# Designing a minibinder against ApaG

A phenylalanine projects from a beta strand of the target, Protein ApaG, offering an aromatic ring at a site built largely from strands. The starting design is a 66-residue minibinder that meets this surface mainly through two helices and its N-terminal loop. All structures and outcomes here come from computational prediction, not measurement, so real binding may differ.

Target sequence: MINAPRVCVQIQSFYVESQSEPDEERFVFAYTVTVRNLGRHEVQLLGRYWLITNGNGRQTEVQGEGVVGEQPIIEPGGEFQYTSGAVMETPLGTMEGHYHMVDHQSKAFQVPIPVFRLAIPSLIH

Starting design: EEEFKLLSPEEFEEEYKKLSPEDKETFDKIFEEFKEQAKENGGSFSSRTLWSIARFILLFIIKKRQ

Folding the sequences together gives this model.
């Protein structure tokens, strides 16, 4: 039914070379997330879960309330966009996870965050 | 993952004014790095995306000093 929540997530990632120190195993990345509400009713983003995998296979889980200090309500046809960062010990890694959300009737649901790569430009050639 | 609090336009202005000339130069350099990567992917940023990035860069610089 077109009344069910429909939320999509888009990610764009960046390497921040000037702030990275490869010789110290410090690789600074940023990512811009766009959360779009394609449904007919408002939804609210309540929390996030991230699974972060570095190039050595080491995994870190992050779970928290909100994003960037907010629990945004996203109107029908609207979006919420934010940029955040990740400092990794390797020049390649991945992030994936999901958002915890509630619909207009306060019913909980999850929105998958598709896996995306964090990589220095030389590994993308 | 770093936790970066979303700044209002007023909060952004207040914090940006506190940056040293050196930190403003760092801000510009990082911002150009983002723009270059978008161009290499055949795209450009909307004004909303540019704002999102600017807030991240400012907070990144501020947090680095702590």
């Amino acid at each position: 039914m077109i009344n069910a929540p429909r939320v999509c997530v888009q990610i764009q990632s960046f390497y921040v070379e000037s702030q990275s120190e490869p010789d110290e195993e410090r690789f600074v990345f940023a990512y811009t997330v766009t959360v779009r509400n394609l449904g007919r009713h408002e939804v609210q983003l309540l929390g996030r879960y991230w699974l972060i995998t570095n190039g050595n296979g080491r995994q870190t889980e992050v779970q928290g309330e909100g994003v960037v200090g907010e629990q945004p309500i996203i109107e029908p046809g609207g979006e919420f966009q934010y940029t955040s960062g990740a400092v990794m010990e390797t020049p390649l890694g991945t992030m994936e996870g999901h958002y915890h959300m509630v619909d207009h009737q306060s019913k909980a649901f999850q929105v998958p965050i598709p896996v995306f790569r964090l990589a220095i430009p030389s590994l993308i050639h | 993952e770093e936790e970066f609090k979303l700044l209002s336009p007023e909060e952004f202005e207040e914090e940006y004014k506190k940056l040293s000339p050196e930190d403003k130069e760092t801000f510009d350099k990082i911002f150009e790095e983002f723009k270059e990567q978008a161009k290499e992917n055949g795209g450009s940023f909307s004004s909303r995306t540019l704002w999102s990035i600017a807030r991240f860069i400012l907070l990144f610089i501020i947090k680095k000093r702590q």

Target residues are marked as ApaG's, and all others belong to the binder. Each design is made from, and compared with, the current lead, initially the starting design.

## Design 1: I30E and T49L

I30 in helix 2 rests against ApaG V16 and Q19, while T49 in helix 3 hydrogen-bonds to ApaG Q81. What follows from I30E with T49L?

Prediction: The pair is strongly deleterious, and no reliable bound arrangement emerges. Placing a charge beside a valine and removing a hydroxyl are both plausible causes.

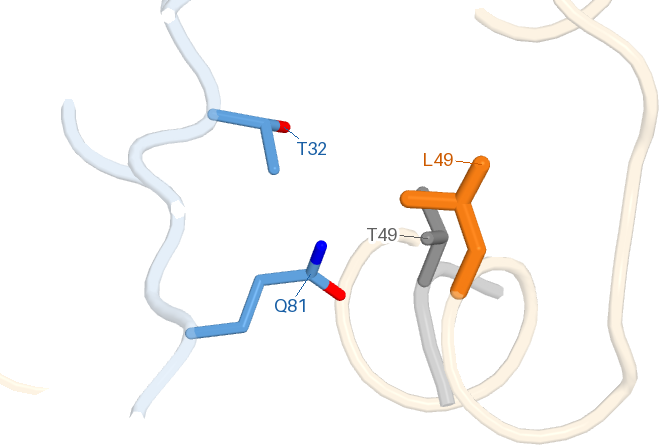
T49L, overlaid on the earlier pose, with the old side chain gray, the new one orange and ApaG T32 and Q81 blue. Each close-up shows one of several predicted models, with close polar atoms joined by dashes; the description keeps to bonds found in a majority of the models.

## Design 2: E1Y and F56Q

E1 hydrogen-bonds to ApaG Y31, forms a salt bridge with ApaG R48 and touches ApaG V62. F56 in helix 3 covers ApaG A30 and T83 through G85. How do E1Y and F56Q fare?

Prediction: This is a far poorer predicted binder, with no dependable placement. It may miss the terminal charge, the ring lying across the strands, or both.

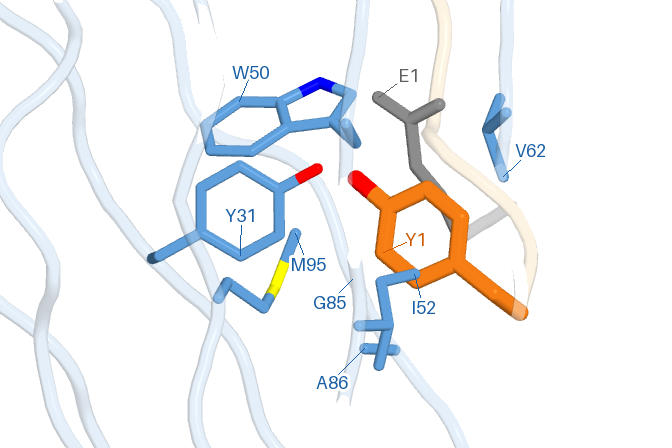
E1Y, overlaid on the earlier pose, near ApaG Y31, W50 and V62.

## Design 3: E2L and K64Q

E2 uses its backbone to hydrogen-bond with ApaG S84 and G85, and K64 in helix 3 bonds to ApaG Q19. What do E2L and K64Q do?

Prediction: Together they are beneficial, and this design becomes the current lead. L2 keeps the backbone bonds and adds packing against ApaG G85, while Q64 switches to ApaG R26. Leucine may supply useful nonpolar surface, and a neutral amide may suit the nearby arginine better than lysine does.

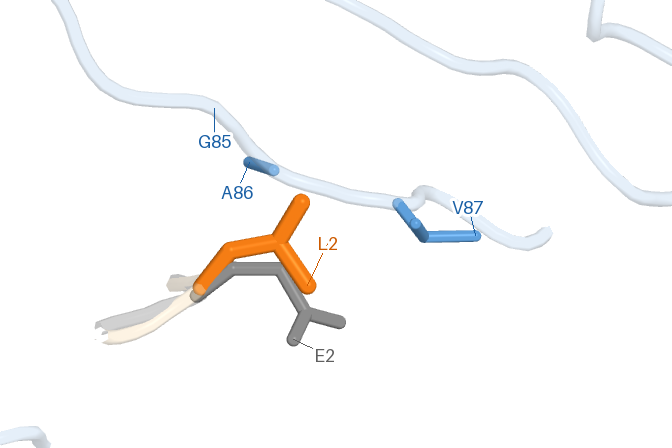
E2L beside ApaG G85, A86 and V87.

## Design 4: L6V and T49R

Loop residue L6 pairs its backbone with ApaG V68 and leans on ApaG V68 and E70. T49 bonds to ApaG Q81. What is the effect of L6V with T49R?

Prediction: The changes are damaging. V6 retains the loop's contacts. R49 keeps the backbone bond to ApaG Q81 and lies against it, but its side chain bonds to ApaG Q12 instead. Compact threonine may fit here better, though the valine could also contribute.

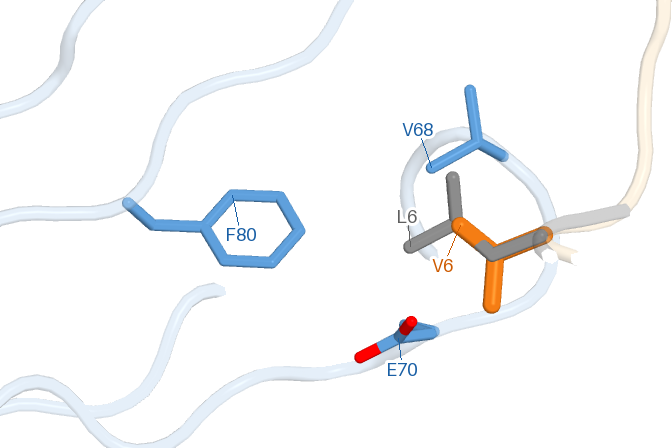
L6V with ApaG V68, E70 and F80.

## Design 5: K29N, I30N and Q37N

Along helix 2, K29 touches ApaG S18, I30 meets ApaG V16 and Q19, and Q37 contacts ApaG F14 while bonding to the ApaG Y15 backbone. What if all three become asparagine?

Prediction: A much poorer predicted binder results. N29 has no lasting contact, N30 trades its packing for a bond to ApaG S18, and N37 keeps only ApaG F14. Asparagine is probably too polar at 30 or too short at 37.

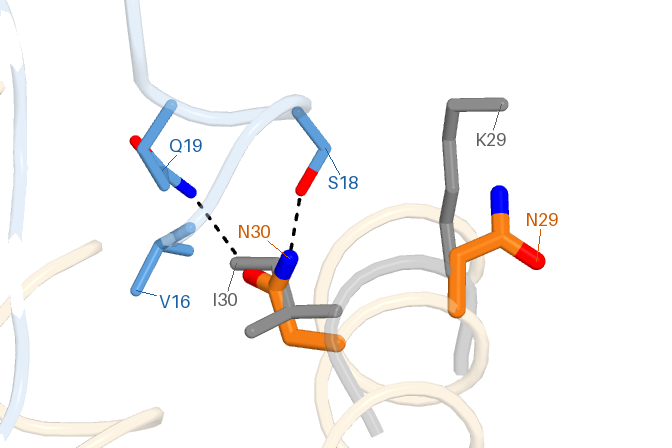
I30N and K29N near ApaG V16, S18 and Q19.

## Design 6: L2E and S52L

L2 runs alongside ApaG S84 and G85, and S52 in helix 3 hydrogen-bonds to ApaG T83. How does the binder respond to L2E and S52L?

Prediction: The combination is severely damaging and leaves the binding geometry uncertain. Since the starting design docks with E2, suspicion falls mainly on L52, which adds bulk and lacks serine's hydroxyl.

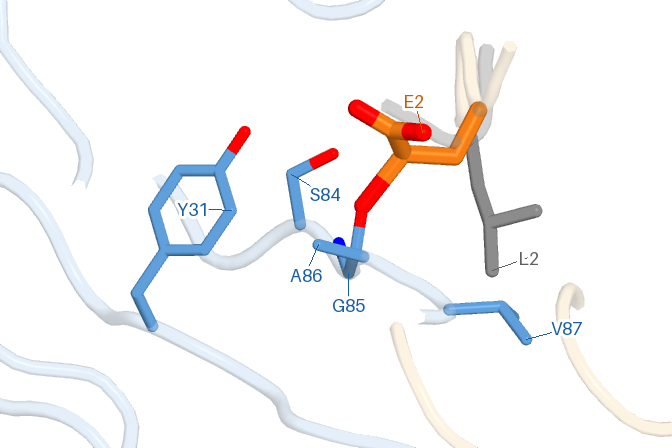
L2E with ApaG Y31, S84, G85 and V87.

## Design 7: E33R and F60M

E33 in helix 2 hydrogen-bonds to the backbone of ApaG E17 and S18 and to that serine's side chain. F60 in helix 3 sits against ApaG Q19 and V28. What comes of E33R with F60M?

Prediction: These changes are highly deleterious. R33 finds no stable partner, M60 shifts to ApaG V16 and Q19, and Q37 loses its bond to ApaG Y15. A carboxylate can accept bonds from backbone amides at the start of a helix, whereas arginine cannot, which may loosen helix 2.

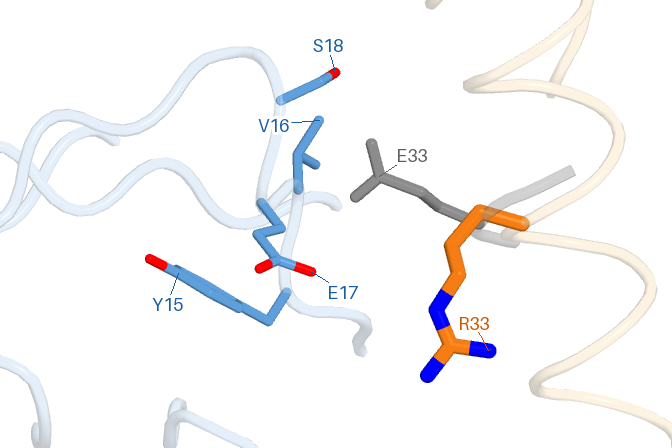
E33R beside ApaG V16, E17 and S18.

## Design 8: E33D and F56A

E33 reaches ApaG E17 and S18, while F56 spans ApaG A30 and T83 through G85. What happens when E33D and F56A shorten both?

Prediction: The design is a far poorer predicted binder and cannot be placed with confidence. Aspartate keeps the charge but may lack the reach, and alanine probably leaves a gap over the strands.

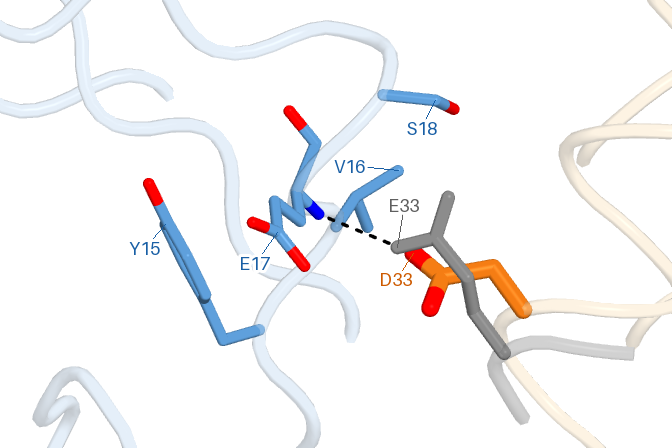
E33D near ApaG V16, E17 and S18.

## Design 9: L6Q and F34I

L6 contacts ApaG V68 and E70, and F34 in helix 2 nestles among ApaG F14, V16 and A30. Where do L6Q and F34I leave the design?

Prediction: The pair is advantageous and is carried forward in the current lead. Q6 preserves the loop contacts, while I34 touches only ApaG F14. Elsewhere, L2 gains packing with ApaG V87, and Q37 with ApaG Y15. The smaller isoleucine may let the binder settle differently, but the contacts do not clearly explain the gain.

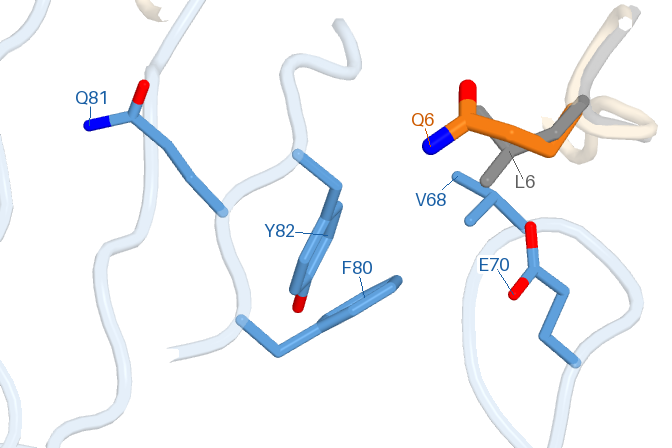
L6Q with ApaG V68, E70 and F80.

## Design 10: K29Y, R48H and F56T

K29 touches ApaG S18, the binder's R48 in helix 3 forms a salt bridge with ApaG E79, and F56 covers ApaG A30 and T83 through G85. How do K29Y, R48H and F56T fare?

Prediction: The set is strongly damaging. Y29 still meets ApaG S18, but H48 gives up the salt bridge and rests on ApaG Q81. T56 bonds to the ApaG T83 backbone and packs against ApaG S84 alone, probably a poor substitute for a broad ring.

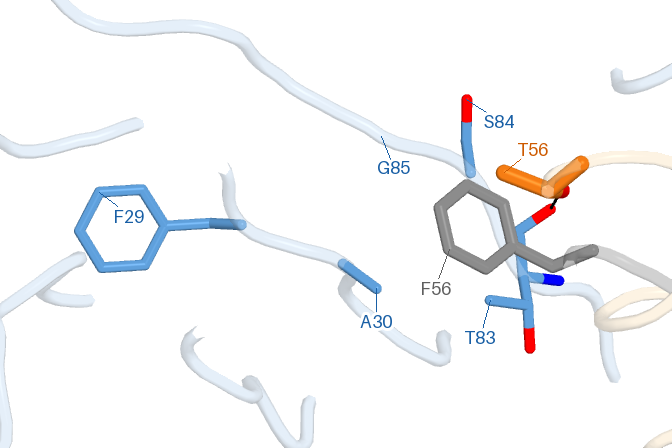
F56T near ApaG A30, T83, S84 and G85.

## Design 11: F4H, I34R and S52N

Loop residue F4 grazes ApaG V68, G69, S84 and G85. I34 contacts ApaG F14, and S52 touches ApaG Y82 while bonding to ApaG T83. What do F4H, I34R and S52N bring?

Prediction: They make a much poorer predicted binder. H4 only brushes ApaG V68, R34 stays on ApaG F14 and adds a bond to ApaG Q12, and N52 exchanges serine's contacts for a bond to the ApaG Q81 backbone. This fits a preference for serine at 52, without isolating it.

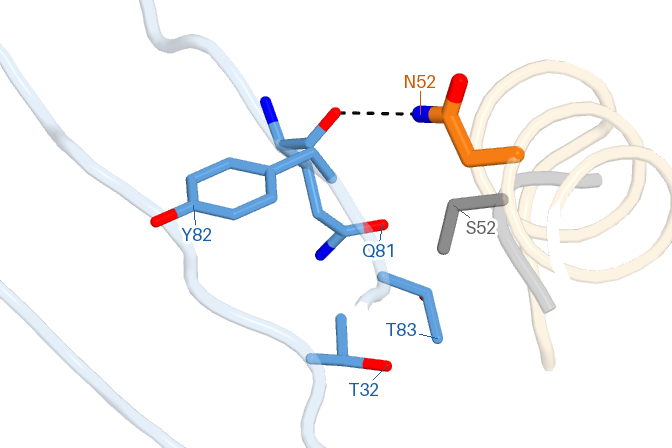
S52N among ApaG Q81, Y82 and T83.

## Design 12: L2E, I34F and Q64K

L2 lies against ApaG G85 and V87, I34 meets ApaG F14, and Q64 bonds to ApaG R26. What if L2E, I34F and Q64K restore the starting residues?

Prediction: The reversal is deleterious. E2 keeps only its backbone bonds, K64 returns to ApaG Q19, and F34 regains ApaG V16 and A30. That extra aromatic contact apparently does not offset what is lost.

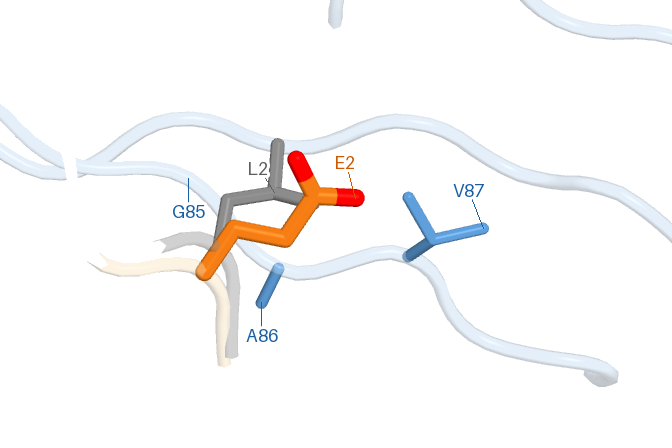
L2E beside ApaG G85, A86 and V87.

## Design 13: S44G, F45L and R55Q

In the loop before helix 3, F45 leans on ApaG F14. Neither its neighbor S44 nor R55 in helix 3 consistently touches the target. What follows from S44G, F45L and R55Q?

Prediction: This is a better predicted binder and takes over as the current lead. G44 and Q55 still lack steady contacts, and L45 merely skims ApaG Q12. Q6 now hydrogen-bonds to ApaG E70 instead of packing against it. The contacts offer little explanation, though glycine might ease the loop's turn.

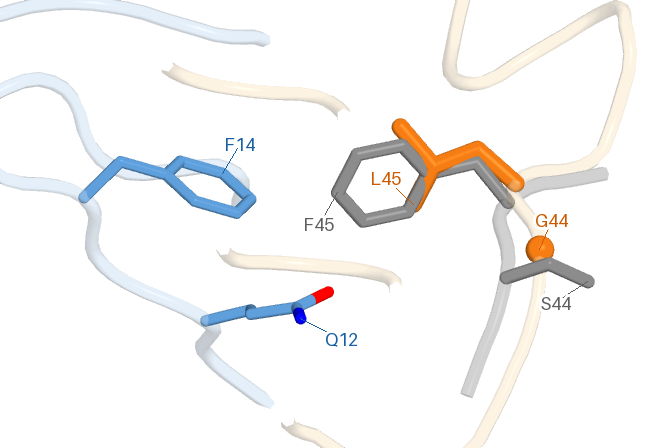
F45L and S44G with ApaG Q12 and F14.

## Design 14: Q6W and R48V

Q6 bonds to ApaG E70 and the ApaG V68 backbone. The binder's R48 pairs with ApaG E79 and touches ApaG Q81. What is the effect of Q6W with R48V?

Prediction: The changes are roughly neutral, so the current lead stays. W6 keeps the backbone bond and spreads over ApaG V68, F80 and Y82, while V48 only grazes ApaG Q81. Either the salt bridge matters little or the new packing compensates.

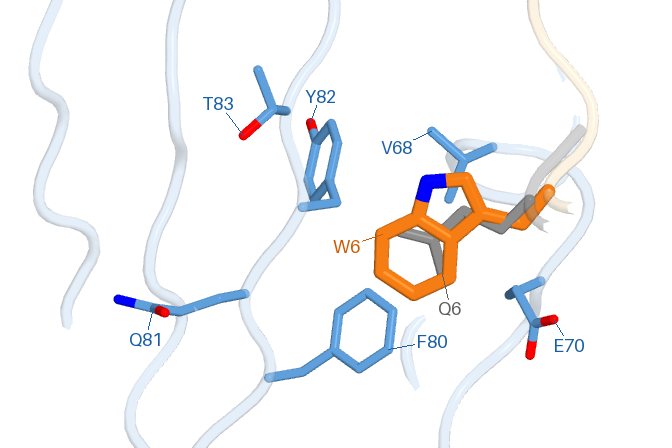
Q6W near ApaG V68, E70, F80 and Y82.

## Design 15: S52F and I53Y

S52 touches ApaG Y82 and bonds to ApaG T83, which its helix 3 neighbor I53 also contacts. How do S52F and I53Y fare?

Prediction: The pair is damaging. Y53 reaches ApaG F14, A30, T32 and T83 and bonds to ApaG Q12 and T32. However, F52 lies on ApaG Q81 and Y82 without serine's hydrogen bond, and T49 loses its backbone bond to ApaG Q81. The added bulk may disturb the seating of helix 3.

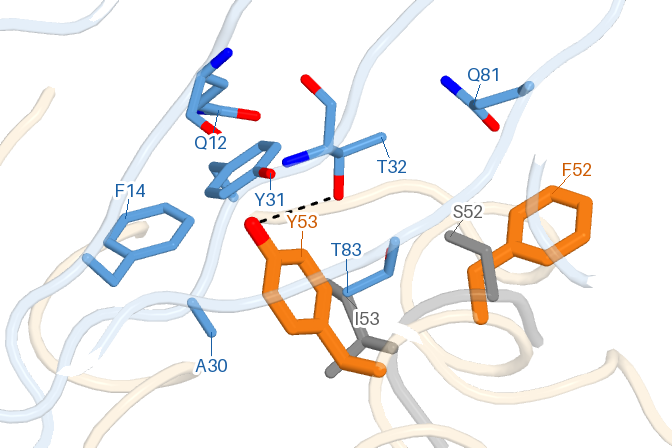
I53Y and S52F among ApaG F14, T32, Q81 and T83.

## Design 16: I30E and I34V

I30 rests on ApaG V16 and Q19, and I34 on ApaG F14. What do I30E and I34V do?

Prediction: Together they are strongly deleterious. V34 still meets ApaG F14. E30 keeps ApaG V16 and bonds to ApaG E17 and S18, while E33 loses its bond to the ApaG E17 backbone. The two binder glutamates may compete for one site, and position 30 again seems to prefer a nonpolar residue.

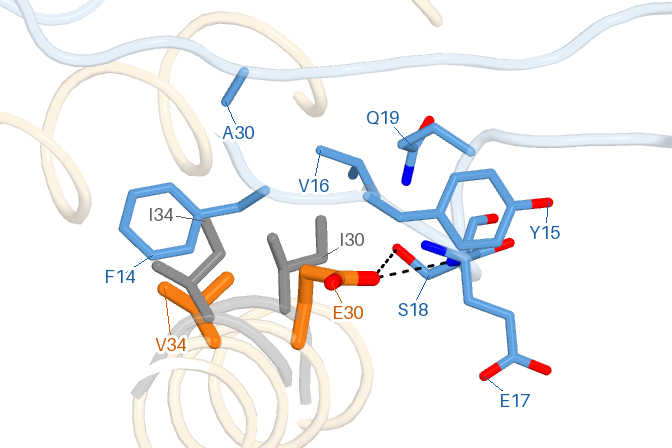
I30E and I34V with ApaG F14, V16, E17 and S18.

## What ApaG wants from a binder

Design 13 is the best overall and a far better predicted binder than the start. It carries E2L, L6Q, F34I, S44G, F45L, R55Q and K64Q.

Final design: ELEFKQLSPEEFEEEYKKLSPEDKETFDKIFEEIKEQAKENGGGLSSRTLWSIAQFILLFIIKQRQ

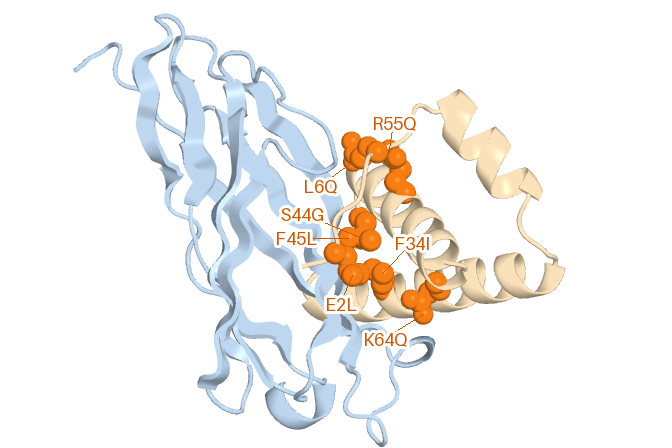
The final complex, with ApaG pale blue, the binder pale orange and side chains that differ from the start as orange spheres.

Because the changes come in groups, preferences at single positions are inferences. In helix 3, the predictions favor an aromatic F56 over ApaG A30 and T83 through G85, with the small hydroxyl residues T49 and S52 bonding to ApaG Q81 and T83. In helix 2, they favor nonpolar I30 against ApaG V16, a full-length glutamate at 33 for ApaG E17 and S18, and I34 and Q37 around ApaG F14.

The N-terminal loop attaches through backbone bonds at 2 and 6. Leucine at 2 is favored together with glutamine at 64, while position 6 appears to accept glutamine or tryptophan. The predictions disfavor designs with polar residues at 30, a shortened or reversed charge at 33, larger side chains at 49 or 52, or no ring at 56, even when those replacements make new contacts.